# Substitutions in a nanobody directed at a Pseudomonas DUF3077 protein

The target is a DUF3077 domain-containing protein from Pseudomonas.

Target sequence: MTSIPQNLLDDLRLATEFYDCVAIESKAGHDCVSTGAWRDAEEWLRTAALNLGTHLARKGEVPNA

Starting nanobody, numbered sequentially along the chain: QVQLQESGGGLVQPGGSLRLSCAASGFTFYDYNMYWVRQAPEKGLEWVSTIIENTDTTYYKDSVKGRFTVSRDNAKNTLYLQMNSLKPEDAAQYYCARSDTDDGGKPPMKYRGQGTQVTVSS

Here is the predicted structure of the unmutated complex.
Amino acid sequence: MTSIPQNLLDDLRLATEFYDCVAIESKAGHDCVSTGAWRDAEEWLRTAALNLGTHLARKGEVPNA
Amino acid sequence: QVQLQESGGGLVQPGGSLRLSCAASGFTFYDYNMYWVRQAPEKGLEWVSTIIENTDTTYYKDSVKGRFTVSRDNAKNTLYLQMNSLKPEDAAQYYCARSDTDDGGKPPMKYRGQGTQVTVSS
């Protein structure tokens, strides 16, 4: 039984998928910087990972340790 | 209050077309990235498409590129997904979603509708 909320896992998966798409478009030579897509993809992934990390850190501070 | 309501799903044959709509309210529509995601039975959520705020800039999952077109009408606060050349693997519950903030840096799953079902049967 996982203690990780499903919305955190879903957001991380979706952020990773969008990030991978932007990375592929950038490698193909499309401009992903001036549109803001690269910044948005990086920030979404960072935010999803941080939200998960913050959740795990709070669980580590609760009586289960 | 932020509300998103998907519609336009239905049953189509392989090779058919559907146009999904997502009616949005409670926010300044053009300030936010909008997303289409889908979930097939016994599968996780899957990113399908993104449209970047106030632009024609769109991004698509590779398997739908060239077949699906995301667009929006900012005057009507409505997001669209035109789905052409539909395949059995496209069958899923489709959701539209809004980014948490207008800078695109927050997960969008907090703001999504109830979804609309797309069924492709041969």

All structures and effects on binding described here are computed, and none has been measured.

## 1. Ile52→Thr

Predicted affinity is lower with Ile52→Thr in CDR2. The isoleucine rests against target Ala37, whereas the variant cannot be placed reliably on the target. A smaller, more polar side chain probably covers the alanine methyl group less well. The starting design remains the incumbent, the best design so far.

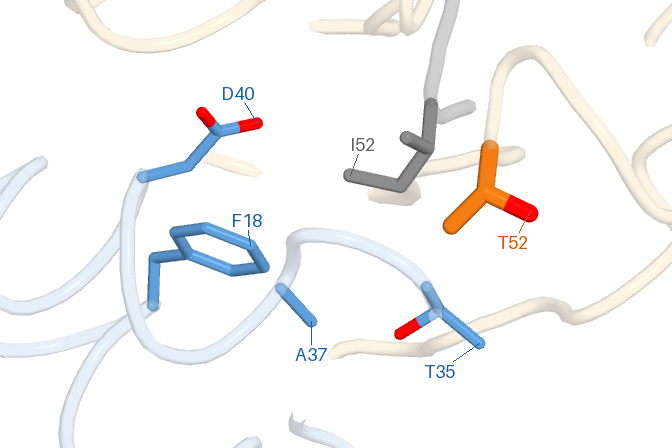
Ile52→Thr near target Phe18, Thr35, Ala37 and Asp40, with the old side chain gray, the new one orange and target residues blue. These views use one predicted model apiece and draw its polar contacts as dashes; some don't hold up in repeat predictions, and the text doesn't count them.

## 2. Tyr35→Trp and Tyr59→Arg

Together, Tyr35→Trp in CDR1 and Tyr59→Arg in CDR2 are expected to reduce affinity greatly. Binder Tyr35 lies against target Trp44, and binder Tyr59 spans target Phe18, Cys21, Val22, Glu25, Cys32 and Ala37. No dependable binding arrangement emerges for the variant. Arginine may suit this largely nonpolar patch poorly, and tryptophan may crowd its neighbors, but the effects cannot be separated.

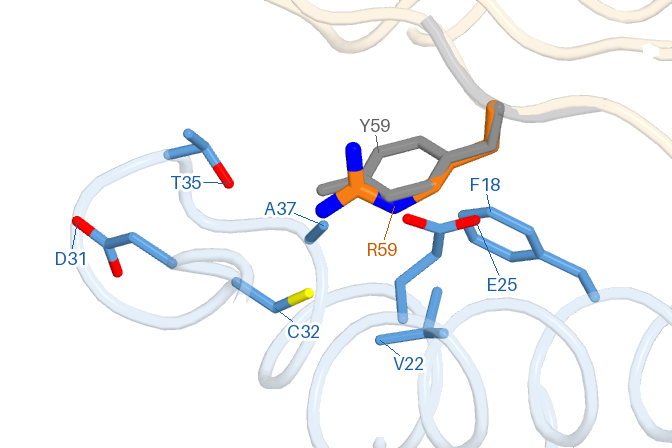
Tyr59→Arg, with the variant laid onto the earlier pose, near target Phe18, Val22, Glu25, Cys32 and Ala37.

## 3. Gly105→Lys

In CDR3, Gly105→Lys is predicted to destabilize the complex. The glycine makes a backbone hydrogen bond with target Thr47, while the variant's placement is uncertain. The loop may need glycine's conformational freedom, or lack room for a long side chain.

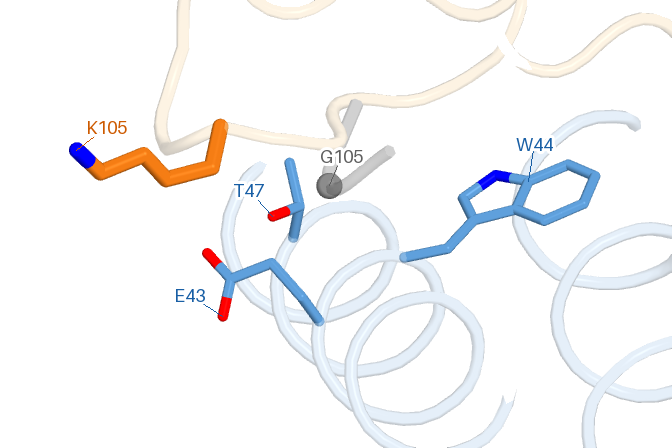
Gly105→Lys, with the variant laid onto the earlier pose, beside target Glu43, Trp44 and Thr47.

## 4. Gly105→Arg

Gly105→Arg also lowers predicted affinity. The complex is too uncertain to show whether the hydrogen bond to target Thr47 survives. Although target Glu43 is nearby, neither basic residue helps, suggesting that loop geometry outweighs any charge attraction.

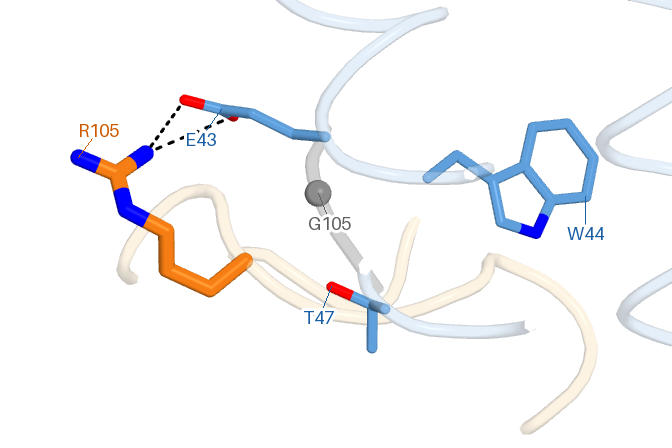
Gly105→Arg with target Glu43, Trp44 and Thr47.

## 5. Pro108→Phe

The CDR3 substitution Pro108→Phe is expected to reduce affinity. Proline sits against target Trp44, and the variant has no well-defined position on the target. Aromatic rings can stack, but a bulky, rigid phenyl group may be unable to adopt a suitable angle here.

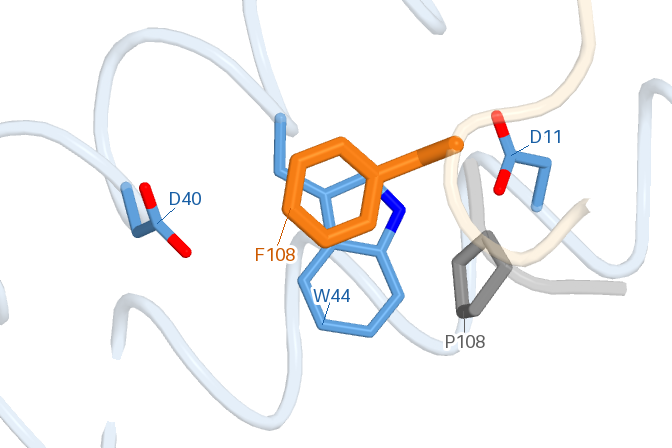
Pro108→Phe with target Asp11, Asp40 and Trp44.

## 6. Lys106→Ala

Predicted affinity is essentially unchanged by Lys106→Ala in CDR3, and the incumbent stands. Lysine only grazes target Trp44 and Thr47, and alanine makes no persistent contact. The long, charged side chain appears to contribute little.

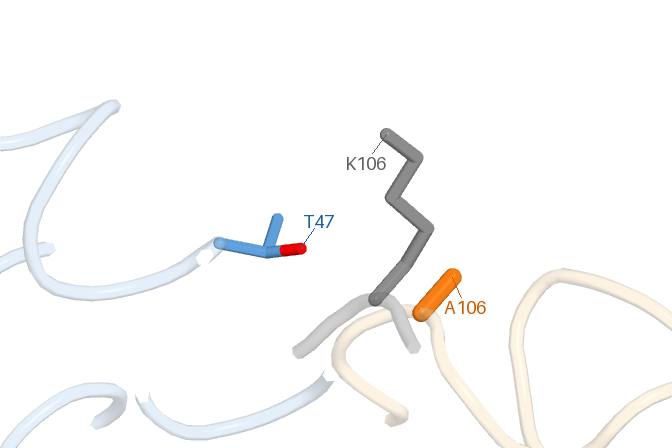
Lys106→Ala beside target Thr47.

## 7. Thr57→Tyr and Ser99→Leu

Combining Thr57→Tyr in CDR2 with Ser99→Leu in CDR3 is predicted to stabilize the complex, and this variant becomes the incumbent. Tyrosine keeps the threonine's contact with target Thr35. Leucine reaches target Trp44, whereas serine had no lasting contact with the target. Burying more of the indole is a plausible benefit, as is the broader surface of the tyrosine ring, but this comparison does not apportion the gain.

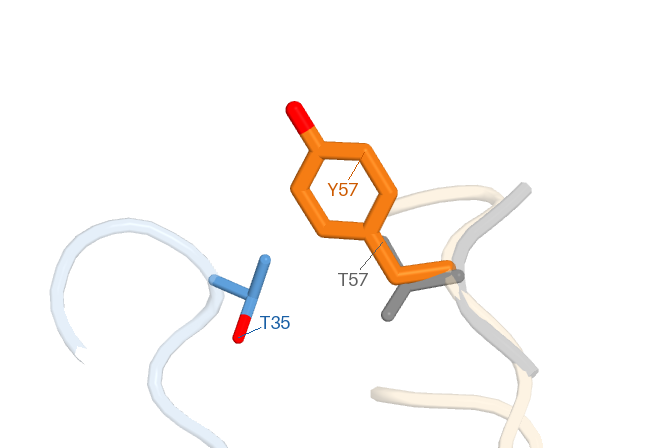
Thr57→Tyr beside target Thr35.

## 8. Tyr35→Arg and Tyr57→Arg

Predicted affinity is far lower with Tyr35→Arg and Tyr57→Arg. In the incumbent, binder Tyr35 contacts target Phe18 and Trp44, and binder Tyr57 contacts target Thr35. The variant yields no credible arrangement. Exchanging rings for flexible, charged chains probably sacrifices nonpolar packing, although either substitution could dominate the loss.

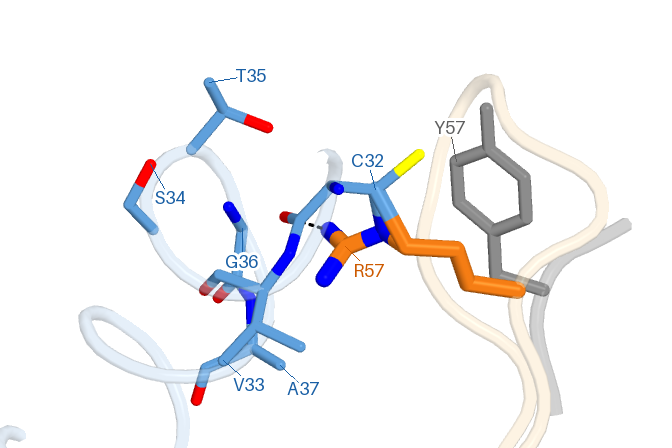
Tyr57→Arg alongside the target segment from Cys32 to Ala37.

## 9. Thr101→Asp

Thr101→Asp in CDR3 is expected to enhance affinity and is carried forward. Neither threonine nor aspartate touches the target consistently, so the contacts do not explain the gain. An indirect effect on loop conformation is possible.

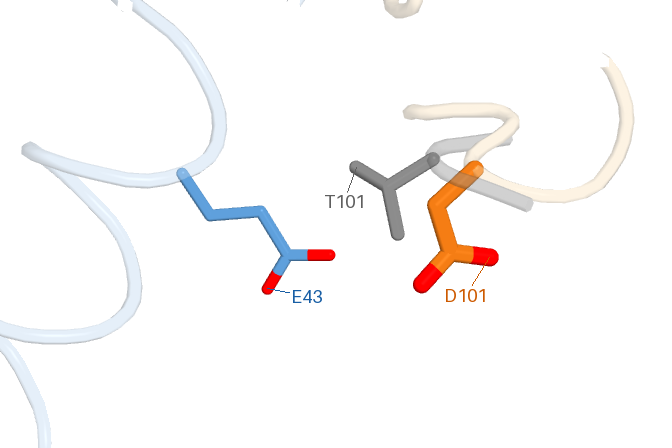
Thr101→Asp with target Glu43.

## 10. Pro107→Ser

With Pro107→Ser in CDR3, predicted affinity stays about level, and proline is retained. The proline brushes target Asn7, Asp11 and Asn51, while serine brushes target Trp44 and Thr47. One set of marginal contacts seems to replace another at little cost.

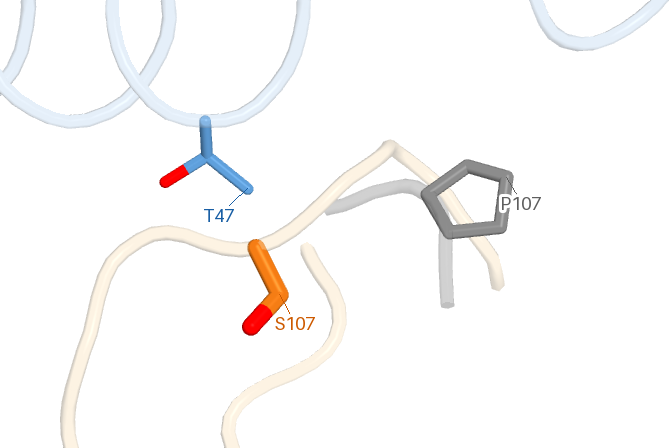
Pro107→Ser near target Thr47, with the old binder laid onto the new pose.

## 11. Leu99→Tyr and Asp101→Pro

The pair Leu99→Tyr and Asp101→Pro is predicted to destabilize the complex. Tyrosine still meets target Trp44, and the new proline gains contact with target Glu43. Elsewhere, binder Pro107 forms a backbone hydrogen bond with target Asn7, and binder Pro108 trades target Thr47 for Asn7. Binder Asp102 also approaches the similarly charged target Glu43. This repulsion and the apparent loop shift may outweigh the added contacts, but neither substitution can be singled out.

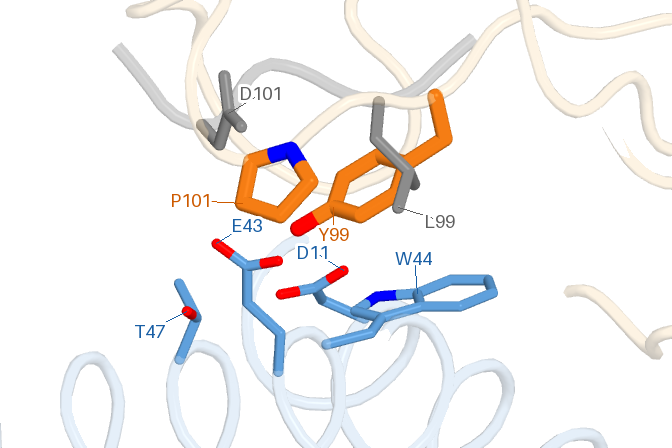
Leu99→Tyr and Asp101→Pro with target Asp11, Glu43, Trp44 and Thr47.

## 12. Leu99→Ile

Leu99→Ile gives lower predicted affinity than the incumbent. Both isomers lie against target Trp44, so the contacts offer no clear cause. Isoleucine branches closer to the backbone, which suggests that shape matters here as well as hydrophobicity.

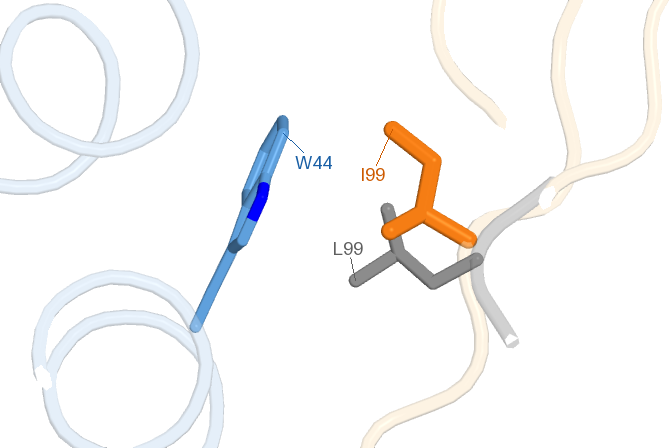
Leu99→Ile against target Trp44.

## 13. Pro107→Asn

Pro107→Asn is expected to reduce affinity. Of proline's faint contacts with target Asn7, Asp11 and Asn51, asparagine keeps only the first. Backbone hydrogen bonds appear between binder Leu45 and target Asp10 and between binder Gly105 and target Asn51, but binder Pro108 leaves target Thr47. Because serine is tolerated, the loss may reflect a rearrangement particular to asparagine more than a need for proline.

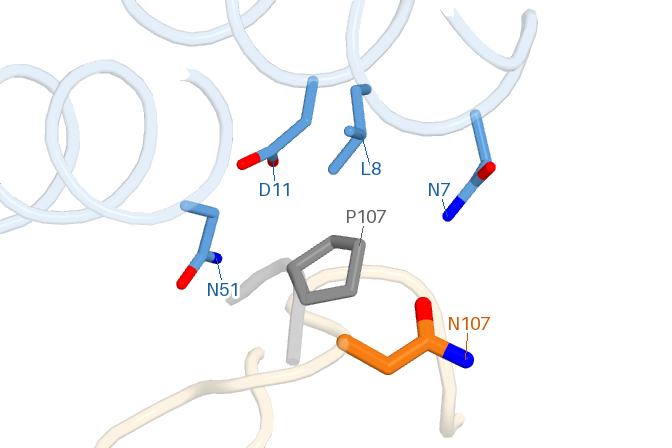
Pro107→Asn with target Asn7, Leu8, Asp11 and Asn51.

## 14. Lys106→Val

Lys106→Val has no appreciable effect on predicted affinity and is not adopted. In the incumbent, lysine skims target Asn51, and valine forms a backbone hydrogen bond with that residue. The bond brings no evident net benefit and, as with alanine, side-chain identity seems unimportant.

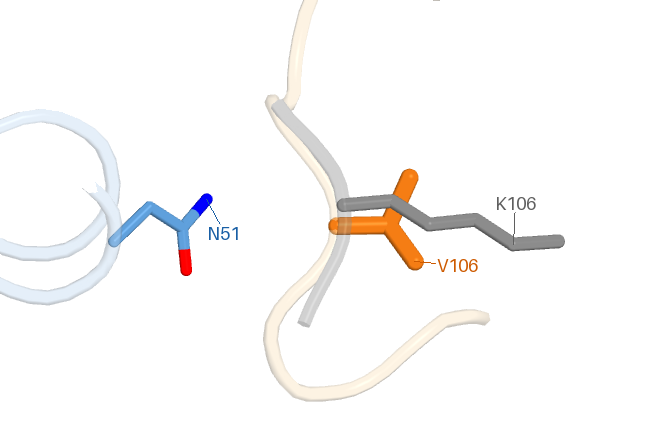
Lys106→Val beside target Asn51.

## 15. Tyr35→Phe

Predicted affinity is lower after Tyr35→Phe. Either ring contacts target Phe18 and Trp44, so no lost partner accounts for the result. The substitution removes only the hydroxyl, which may help position the ring or provide a polar interaction not evident in the incumbent's model.

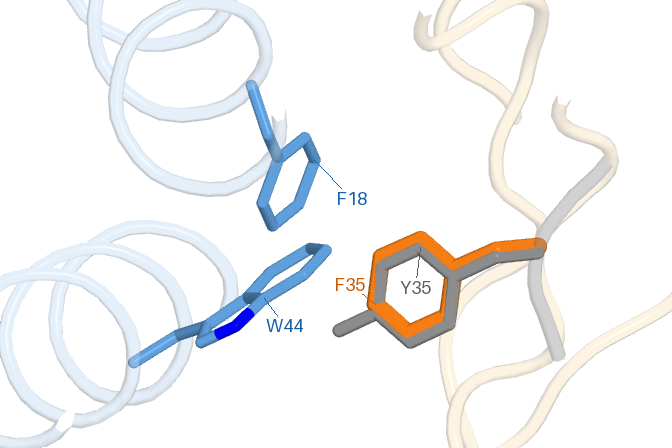
Tyr35→Phe with target Phe18 and Trp44.

## 16. Pro108→Met

Pro108→Met is predicted to stabilize the complex and joins the incumbent. Proline packs against target Asp11, Trp44 and Thr47, whereas methionine only lightly contacts target Asp11, Trp44 and Asn51. The neighboring binder Pro107, however, now settles onto target Glu43 and Trp44. The benefit may therefore come from a repositioned loop, which flexible methionine could permit more readily than the phenylalanine tried in the starting design.

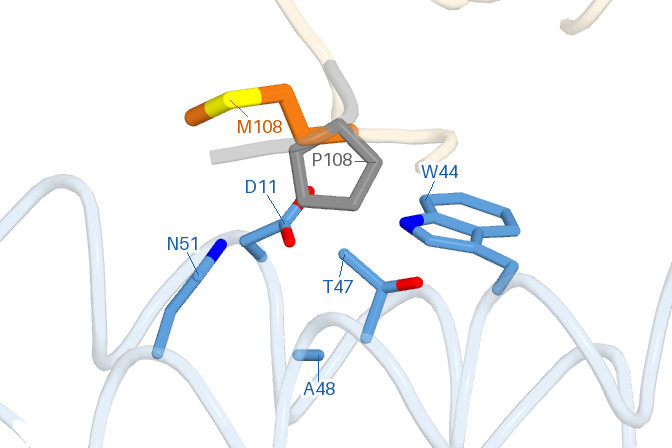
Pro108→Met with target Asp11, Trp44, Thr47, Ala48 and Asn51.

## 17. Pro107→Asn

Repeated in the Met108 background, Pro107→Asn again lowers predicted affinity. Proline's packing against target Glu43 and Trp44 gives way to glancing contacts with target Asn7 and Asp11. Binder Gly105 gains a backbone hydrogen bond to target Asn51, and binder Met108 gains packing and a backbone hydrogen bond with target Asp11. These additions apparently do not compensate for the lost packing.

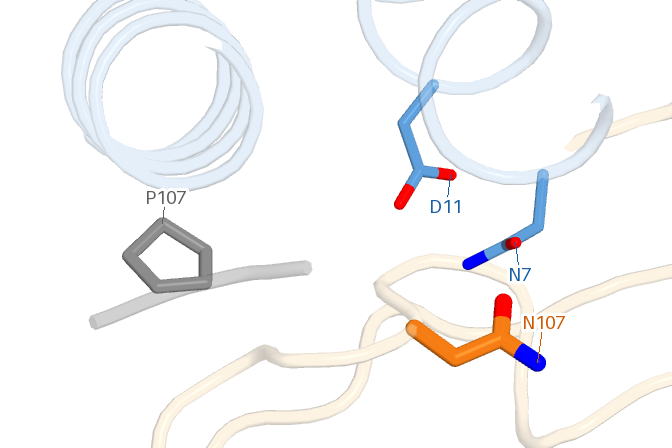
Pro107→Asn near target Asn7 and Asp11, with the old binder laid onto the new pose.

## 18. Tyr57→Thr

The reversion Tyr57→Thr is expected to reduce affinity. Tyrosine rests on target Thr35, while threonine only just reaches target Cys32, and binder Tyr59 loses its packing on that cysteine. Several other changes look favorable: binder Asn33 and Ile52 engage target Gly36, binder Tyr35 hydrogen-bonds to target Asp40, and binder Glu53 no longer sits close to that aspartate's negative charge. The net loss indicates that binder Tyr57 contributes in its own right, probably by seating CDR2 against the target loop.

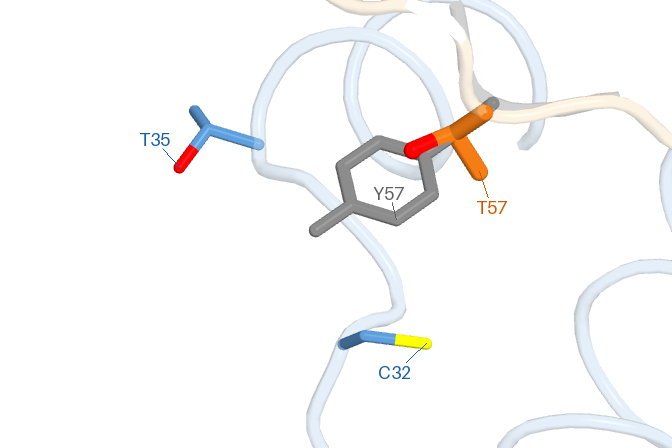
Tyr57→Thr with target Cys32 and Thr35.

## Final design

The best design is variant 16, which carries Thr57→Tyr, Ser99→Leu, Thr101→Asp and Pro108→Met. Its predicted affinity is far higher than that of the starting nanobody, and its interface is modelled with moderate confidence.

Final sequence: QVQLQESGGGLVQPGGSLRLSCAASGFTFYDYNMYWVRQAPEKGLEWVSTIIENTDYTYYKDSVKGRFTVSRDNAKNTLYLQMNSLKPEDAAQYYCARLDDDDGGKPMMKYRGQGTQVTVSS

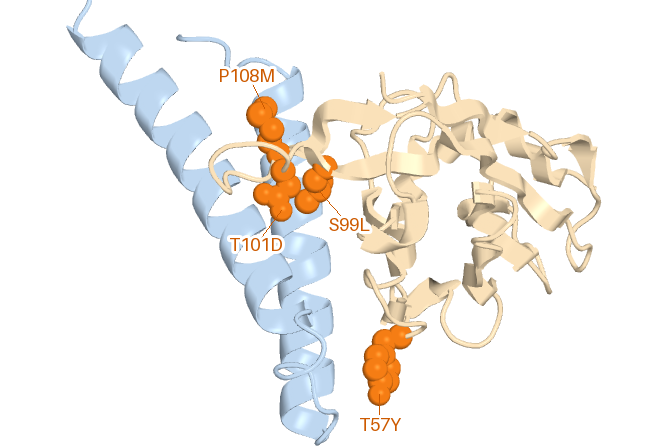
The final complex, with the target pale blue, the binder pale orange and side chains that differ from the start as orange spheres.

## What the target asks of a binder

The predictions favor aromatic and aliphatic coverage of Leu14, Phe18 and Trp44 on the target's helices. Binder framework residues Val37, Leu45 and Trp47 join Met109 of CDR3 around target Leu14. Binder Tyr35, Trp47, Thr50 and Tyr59 meet target Phe18, while binder Tyr35, Leu99, Pro107 and Met109 surround target Trp44. Binder Asn33 adds a hydrogen bond to target Asp40, and binder Glu53 and Lys65 form salt bridges with target Arg39 and Glu25, respectively. These polar pairs and the framework contacts are untested by substitution.

Among the binder positions varied, the predictions prefer tyrosine at 35 and 57, isoleucine at 52, leucine at 99, glycine at 105, and proline at 107 followed by methionine at 108. Aspartate is favored at 101 without a clear structural reason, and position 106 tolerates lysine, alanine or valine. Binder Tyr59 appears worth keeping for its broad contacts, although it is never varied alone.

The predictions disfavor arginine-containing replacements of the binder's interface tyrosines, tested only in pairs, as well as long basic side chains at 105, asparagine at 107 and phenylalanine at 108. Even conservative changes at 35 and 99 carry a predicted cost, and extra hydrogen bonds are not expected to help when they displace close packing.